# Swapping side chains on a minibinder for a bacterial methyltransferase

The target is bacterial methylated-DNA--[protein]-cysteine S-methyltransferase.

Target sequence: MKEKSPTAERSPRWQAIYEVVARIPYGRVATYGQVAALAGYPGRARQVGYALAGMPEDLDLPWHRVINAQGEVSPRTWTKIHEFQQVLLEREGIVFKGVRLDLKCYRWEPEDS

Starting binder sequence: NKKKEMYRKMREKLAPILEILLKIESIILNILEEILEKSGGKYEDELKKEINKVTKSSKRHYLLLQAALEPEDDSEEDVEIIIELILA

Computed backbone of the complex, before any changes:
């Protein structure tokens, strides 16, 4: 029997992250740091990656729209999953130069409340 | 402080493991997709199931590596989360 995981202690934080990711529009991207700040956790960009890595299958959120601060899908070595993320974004109309997109053109600019 | 540096070193040792897993998973996916294409449909459901399983694992490892690249202070929580998700 599996011991209660630390995920229970992280649940409100990760839920806030998922809610932000769900809001990223088709054809736009957000950086890990941007998602963290919008979720109420500025400076916690790593938690965004962890939350997406641990995301339950039934949420089916647009993880592919979250990208690093350089606008890259491949930090060093091309792998199948980097290719998959890039293909998904290209199908949404995003243009890449190599493995990098222009964040000035495609970064999500949500309205402030 | 010395605890933060210790956790950073531990996380940095995990990053090469994630890179190796990603490369292996990419090779496996290429092979499975080739077999699916050439099989004439005989093993289609089994192959799609395995492709989906490896894709999910690869996505998880990719996102853990991307998280490791973000500038942030390291903690015991970082190492714990990475190990838990690698083993998932």

Every structure and binding outcome here comes from computation, not from experiment.

## 1. E19Q

Binder E19, in helix 1, only grazes target R76. What happens when E19Q removes its charge?

Predicted affinity holds about level, and the starting design remains the parent sequence. Q19 brushes target P75 instead, so the swap seems to trade one marginal contact for another.

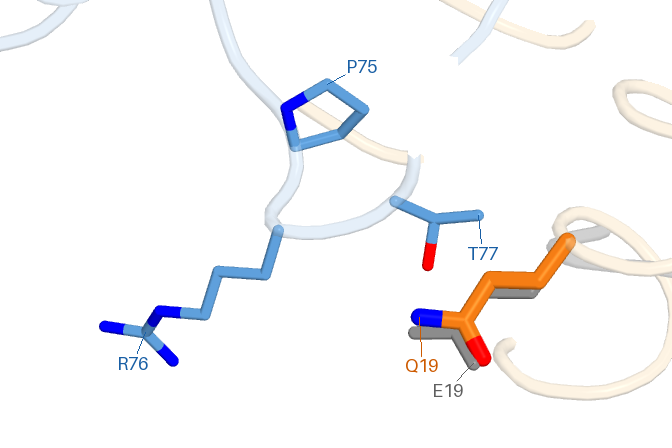
E19Q, with the old side chain in gray, the new one in orange and target P75, R76 and T77 in blue. Dashes in these pictures mark polar contacts in a single prediction; only those that persist from model to model count as bonds in the text.

## 2. D78W

In helix 3, binder D78 lies against target Y50 and hydrogen-bonds to it. How does the aromatic swap D78W fare?

Predicted affinity falls. W78 rests on target Q47 and Y50, but the hydrogen bond is gone, as is the salt bridge from binder E77 to target R44. The bulky ring probably unsettles its neighbors.

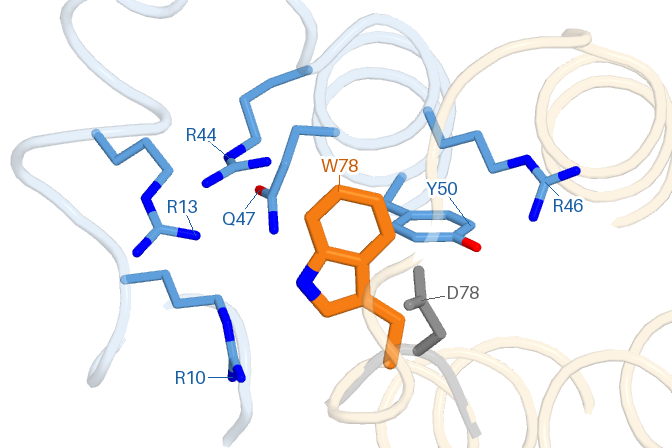
D78W among target R44, R46, Q47 and Y50.

## 3. S58F/L63Y/D74E

On binder helix 2, S58 skims target I81, and L63 sits against target L52, A53 and W63. In the following loop, D74 pairs with target R46. What if S58F/L63Y/D74E enlarges all three?

The mutant is inferior by the score. F58 reaches target T79 and F84, Y63 hydrogen-bonds to the backbone of target W63, and E74 keeps the salt bridge. However, binder K59 and Y62 leave target I81, suggesting that added bulk disturbs nearby packing, though no single swap can be blamed.

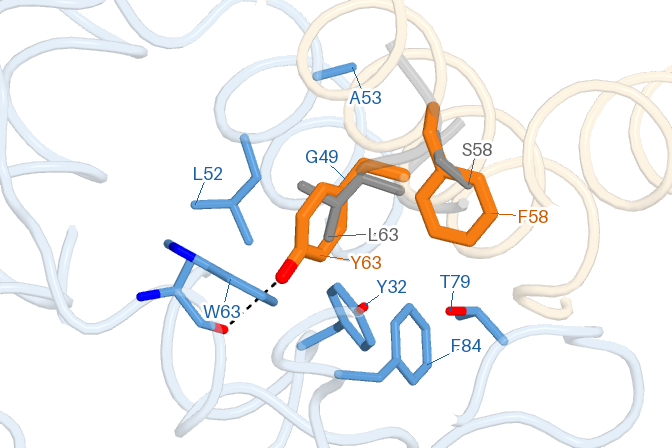
L63Y and S58F with target L52, A53, W63, T79 and F84.

## 4. A67G

Binder A67, in helix 2, touches target R46, G49 and Y50, and its backbone hydrogen-bonds to that arginine. What comes of deleting its methyl group with A67G?

Predicted affinity rises, and this mutant becomes the parent sequence. G67 makes only faint contact, while binder E70 now settles against target R46. Removing the methyl may give the adjoining loop room to fit.

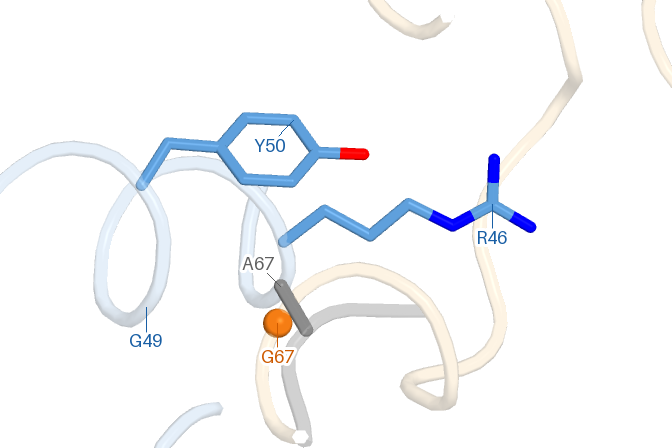
A67G facing target R46, G49 and Y50.

## 5. E84D

Binder E84, in helix 3, forms a salt bridge with target R10. Does it matter that E84D holds the same charge on a shorter side chain?

By the model, the mutant is less likely to bind. D84 hardly reaches the arginine, so the salt bridge apparently needs glutamate's extra methylene.

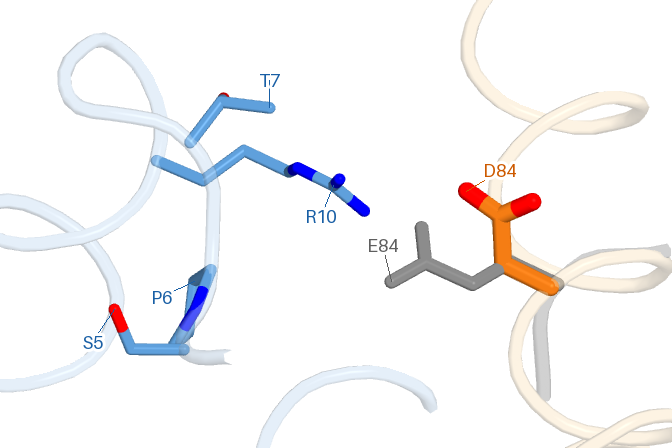
E84D near target P6, T7 and R10.

## 6. S58Y

In the current parent sequence, S58 of helix 2 rests on target I81. What does S58Y do on its own?

Predicted affinity increases, and Y58 is carried forward. It touches the same isoleucine, while binder Y62 loses that contact and binder S26 and L29 lose contacts with target K80. These changes do not explain the gain.

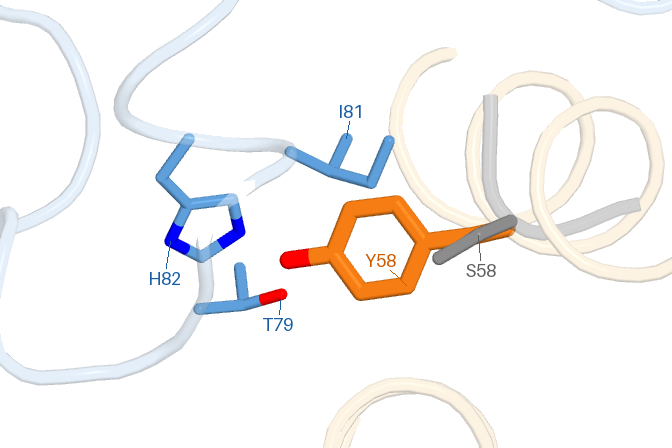
S58Y beside target T79, I81 and H82.

## 7. S57T

Next along helix 2, binder S57 has no stable contact with the target. Does adding a methyl group through S57T register?

The mutant is about equal by the score and is not kept. T57 also stays out of the interface, which probably accounts for the tie.

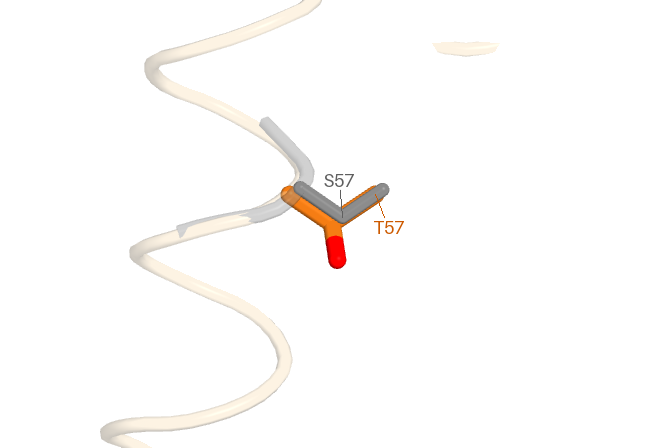
S57T, with no target residue near enough to be drawn.

## 8. Y62L/E72M/E84A

Binder Y62, in helix 2, touches target S74 and hydrogen-bonds to target Q85. In the binder's loop, E72 pairs with target R44 and hydrogen-bonds to the backbone of target R46, while E84 of helix 3 pairs with target R10. How does the nonpolar set Y62L/E72M/E84A compare?

Predicted affinity falls sharply. L62 and M72 barely meet the target, and A84 loses touch. Binder D74 and E77 also lose their salt bridges, suggesting that the polar contacts support one another. Each swap's share is unresolved.

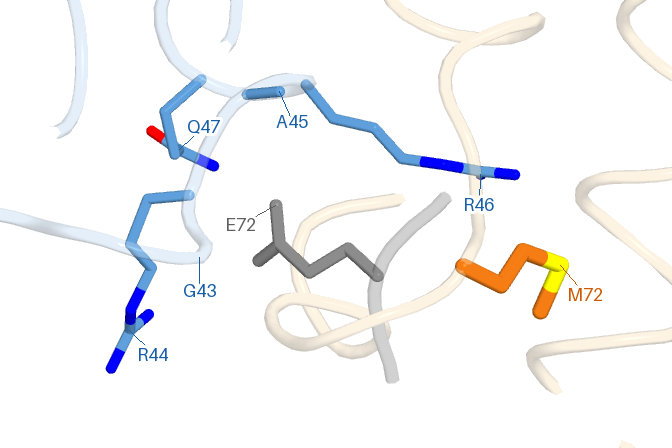
E72M alongside target R44, A45 and R46.

## 9. K59E/D78S/E80I

Binder K59, in helix 2, leans on target W63. In helix 3, D78 now pairs with target R46 as well as bonding to target Y50, and E80 has no steady partner. Where does K59E/D78S/E80I lead?

Predicted affinity hardly moves, so the parent sequence stays. E59 still touches the tryptophan, and S78 keeps the hydrogen bond to target Y50 without the salt bridge. Set beside D78W, this hints that a small polar side chain matters more than charge at position 78.

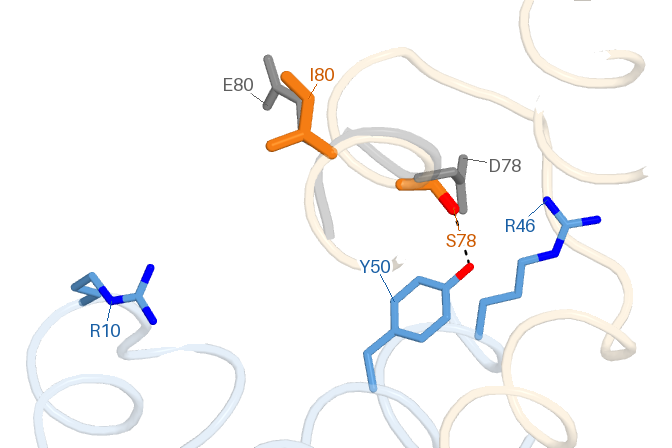
D78S and E80I with target R10, R46 and Y50.

## 10. S26N

Binder S26, in helix 1, lightly touches target W78 and T79. What difference does the longer amide of S26N make?

By the model, binding is about as likely as before. N26 skims target T77 and W78, apparently finding no steady hydrogen-bond partner.

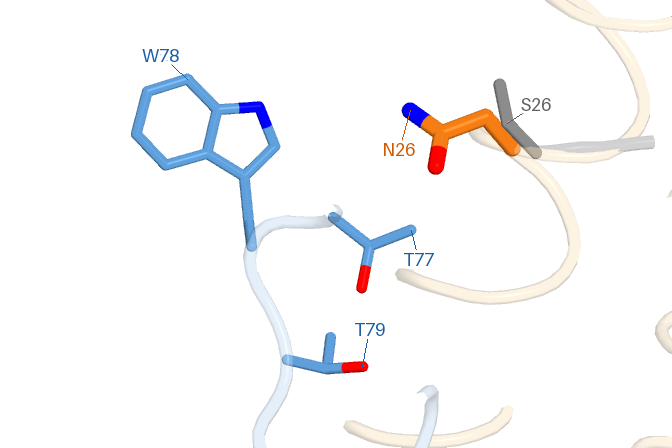
S26N next to target T77, W78 and T79.

## 11. T55M/Q66I/E72L

On binder helix 2, T55 has no lasting target contact and Q66 lies against target Y32. The loop's E72 engages target R44 and R46. What follows when T55M/Q66I/E72L makes all three hydrophobic?

The mutant is far inferior by the score, and the binder shifts on the target. M55 finds target F84 and I66 retains target Y32, but L72 merely rests on target R46, whose salt bridge to binder D74 disappears. Lost polar contacts in the loop are a plausible cause, although the swaps are not separated.

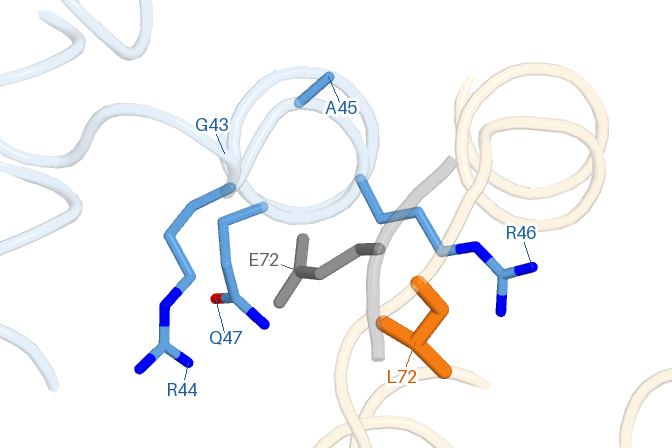
E72L with target R44, A45 and R46.

## 12. L63F

Binder L63, in helix 2, occupies the patch formed by target L52, A53 and W63. How does this patch take the ring introduced by L63F?

Predicted affinity is essentially unchanged, and leucine stays. F63 keeps those partners and adds target Y32, so the patch seems to accept either hydrophobic shape.

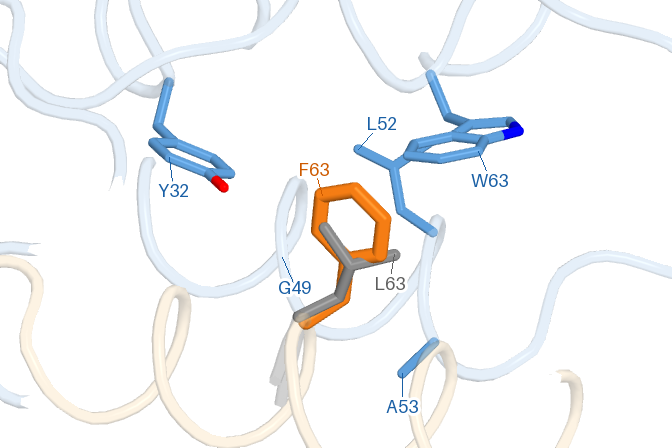
L63F amid target Y32, L52, A53 and W63.

## 13. E72F/E77D/I81V

The binder's loop holds target R44 and R46 through E72. In helix 3, E77 pairs with target R13 and R44, and binder I81 touches target R10, W14 and Y50. What is the effect of E72F/E77D/I81V?

Predicted affinity decreases steeply. F72 only lies against target R46, D77 has no stable partner, and V81 retains just target W14. A ring cannot replace a carboxylate's bonds, and the shorter side chains probably lack reach, so any of the three may contribute.

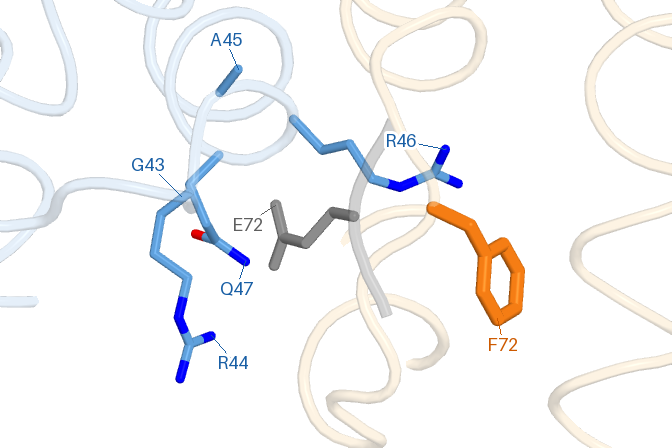
E72F beside target R44, A45 and R46.

## 14. E33D

Binder E33, in helix 1, lies alongside target K80. What happens when E33D shortens this acid?

The score puts the mutant level with the parent sequence. D33 loses the lysine, while binder K59 picks up target F84. Either the old contact contributes little or the new one offsets it.

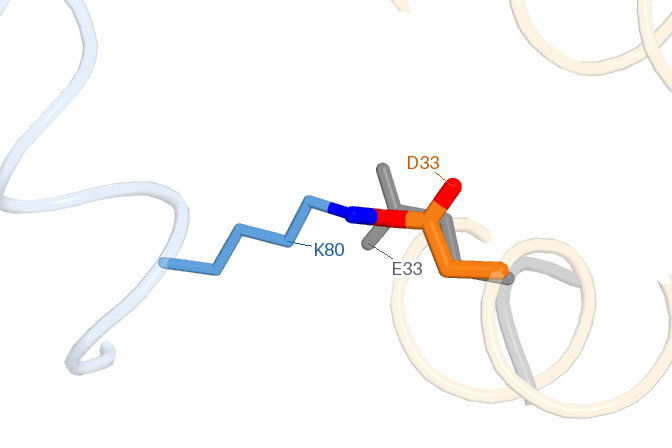
E33D and target K80.

## 15. E80Q

Binder E80, in helix 3, makes no consistent target contact. Does neutralizing it with E80Q change anything?

Predicted affinity stays about the same. Q80 is likewise unpaired, suggesting that charge on this helix matters mainly where it meets a partner.

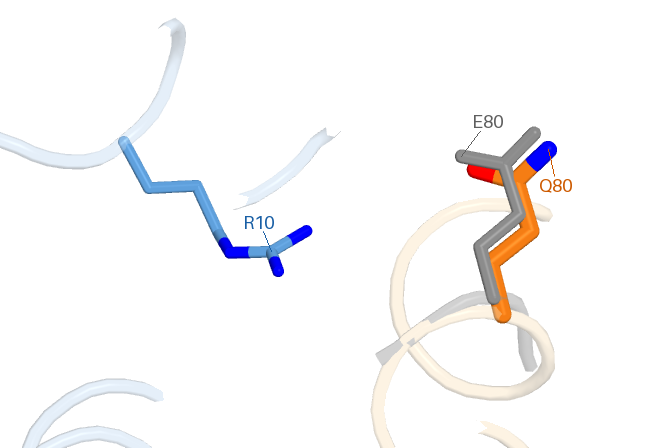
E80Q near target R10.

## 16. A15I/Y58S/L64T

Binder A15, in helix 1, has no steady target partner. In helix 2, Y58 touches target I81, and L64 touches target Y50 and A53. How does A15I/Y58S/L64T fare?

The mutant is superior by the score and becomes the parent sequence. I15 grazes target R76, S58 still meets target I81, and T64 keeps target Y50. Binder L22 gains target T79, and binder L29 and N30 engage target K80, so helix 1 may be better seated. No one swap can take the credit, and the result does not show that serine beats tyrosine at position 58.

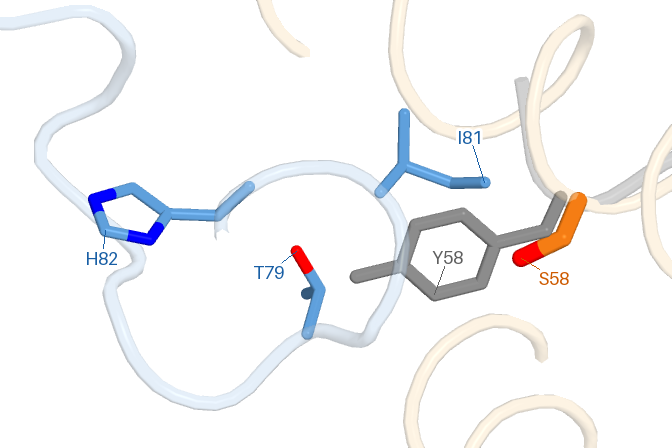
Y58S with target T79, I81 and H82.

## 17. L85Q

Late in helix 3, binder L85 rests on target Y50 and A53. What does the polar swap L85Q bring?

The mutant is about as likely to bind, by the model, and is set aside. Q85 keeps only the alanine contact, so leucine's packing on the tyrosine appears dispensable.

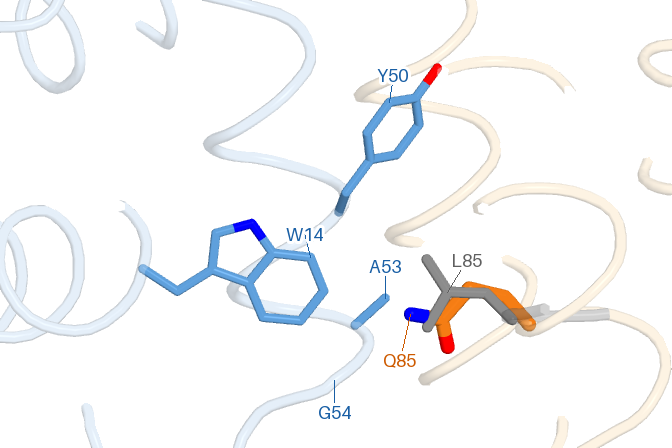
L85Q near target W14, Y50, A53 and G54.

## 18. I81T

One helical turn earlier, binder I81 nestles against target R10, W14 and Y50. What if I81T makes it smaller and more polar?

Little changes in predicted affinity. T81 touches only target Y50, which suggests that a large hydrophobic side chain is optional here.

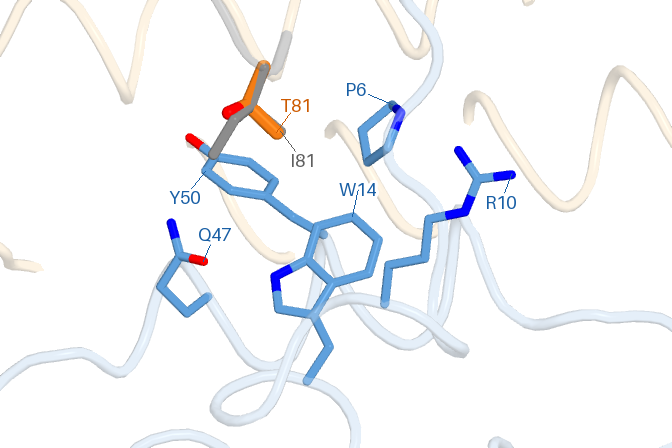
I81T among target R10, W14 and Y50.

## 19. R60G/E70S/D78I

Binder R60, in helix 2, touches target A53. The loop's E70 lies against target Y32, A45 and R46, and D78 of helix 3 bonds to target R46 and Y50. What results from R60G/E70S/D78I?

By the model, this mutant is much less likely to bind. G60 scarcely reaches its partner, S70 loses target Y32, and I78 keeps its neighbors but makes no polar bonds to them. That fits a need for a hydrogen bond at position 78, but lost packing or glycine loosening the helix could also matter.

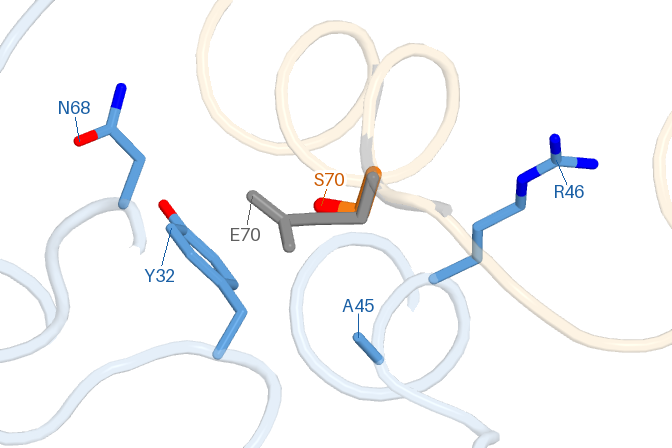
E70S with target Y32, A45, R46 and N68.

## What this target wants from a binder

The best design overall is mutant 16, which carries A15I/L64T/A67G relative to the start. It is far superior to the start by the score, and its interface is predicted with confidence.

Final sequence: NKKKEMYRKMREKLIPILEILLKIESIILNILEEILEKSGGKYEDELKKEINKVTKSSKRHYLTLQGALEPEDDSEEDVEIIIELILA

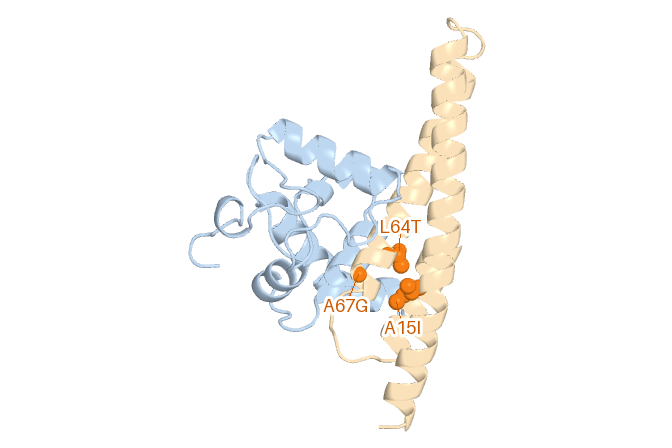
The final complex, with the target pale blue, the binder pale orange and the side chains changed by A15I/L64T/A67G as orange spheres.

The predictions favor acidic side chains facing the target's arginines: binder E72, D74, E77, D78 and E84 against target R10, R13, R44 and R46. Position 84 prefers glutamate to aspartate, and position 78 appears to want a small hydrogen-bonding partner for target Y50. Every mutant with a hydrophobic residue at 72 loses much predicted affinity, though always alongside other swaps.

On binder helix 2, the predictions favor leucine or phenylalanine at 63, against target L52, A53 and W63, and glycine over alanine at 67. Binder Y62, bonded to target Q85 and the backbone of target V73, and binder E70, against target Y32 and R46, look worth keeping, although neither is tested alone. Helix 1 lines the target from R76 to K80.

The modest swaps tried at binder positions 19, 26, 33, 57, 80, 81 and 85 leave predicted affinity about level. The changes to avoid, by the model, are shortening the glutamates that reach the target's arginines and trading the acidic network for hydrophobic bulk.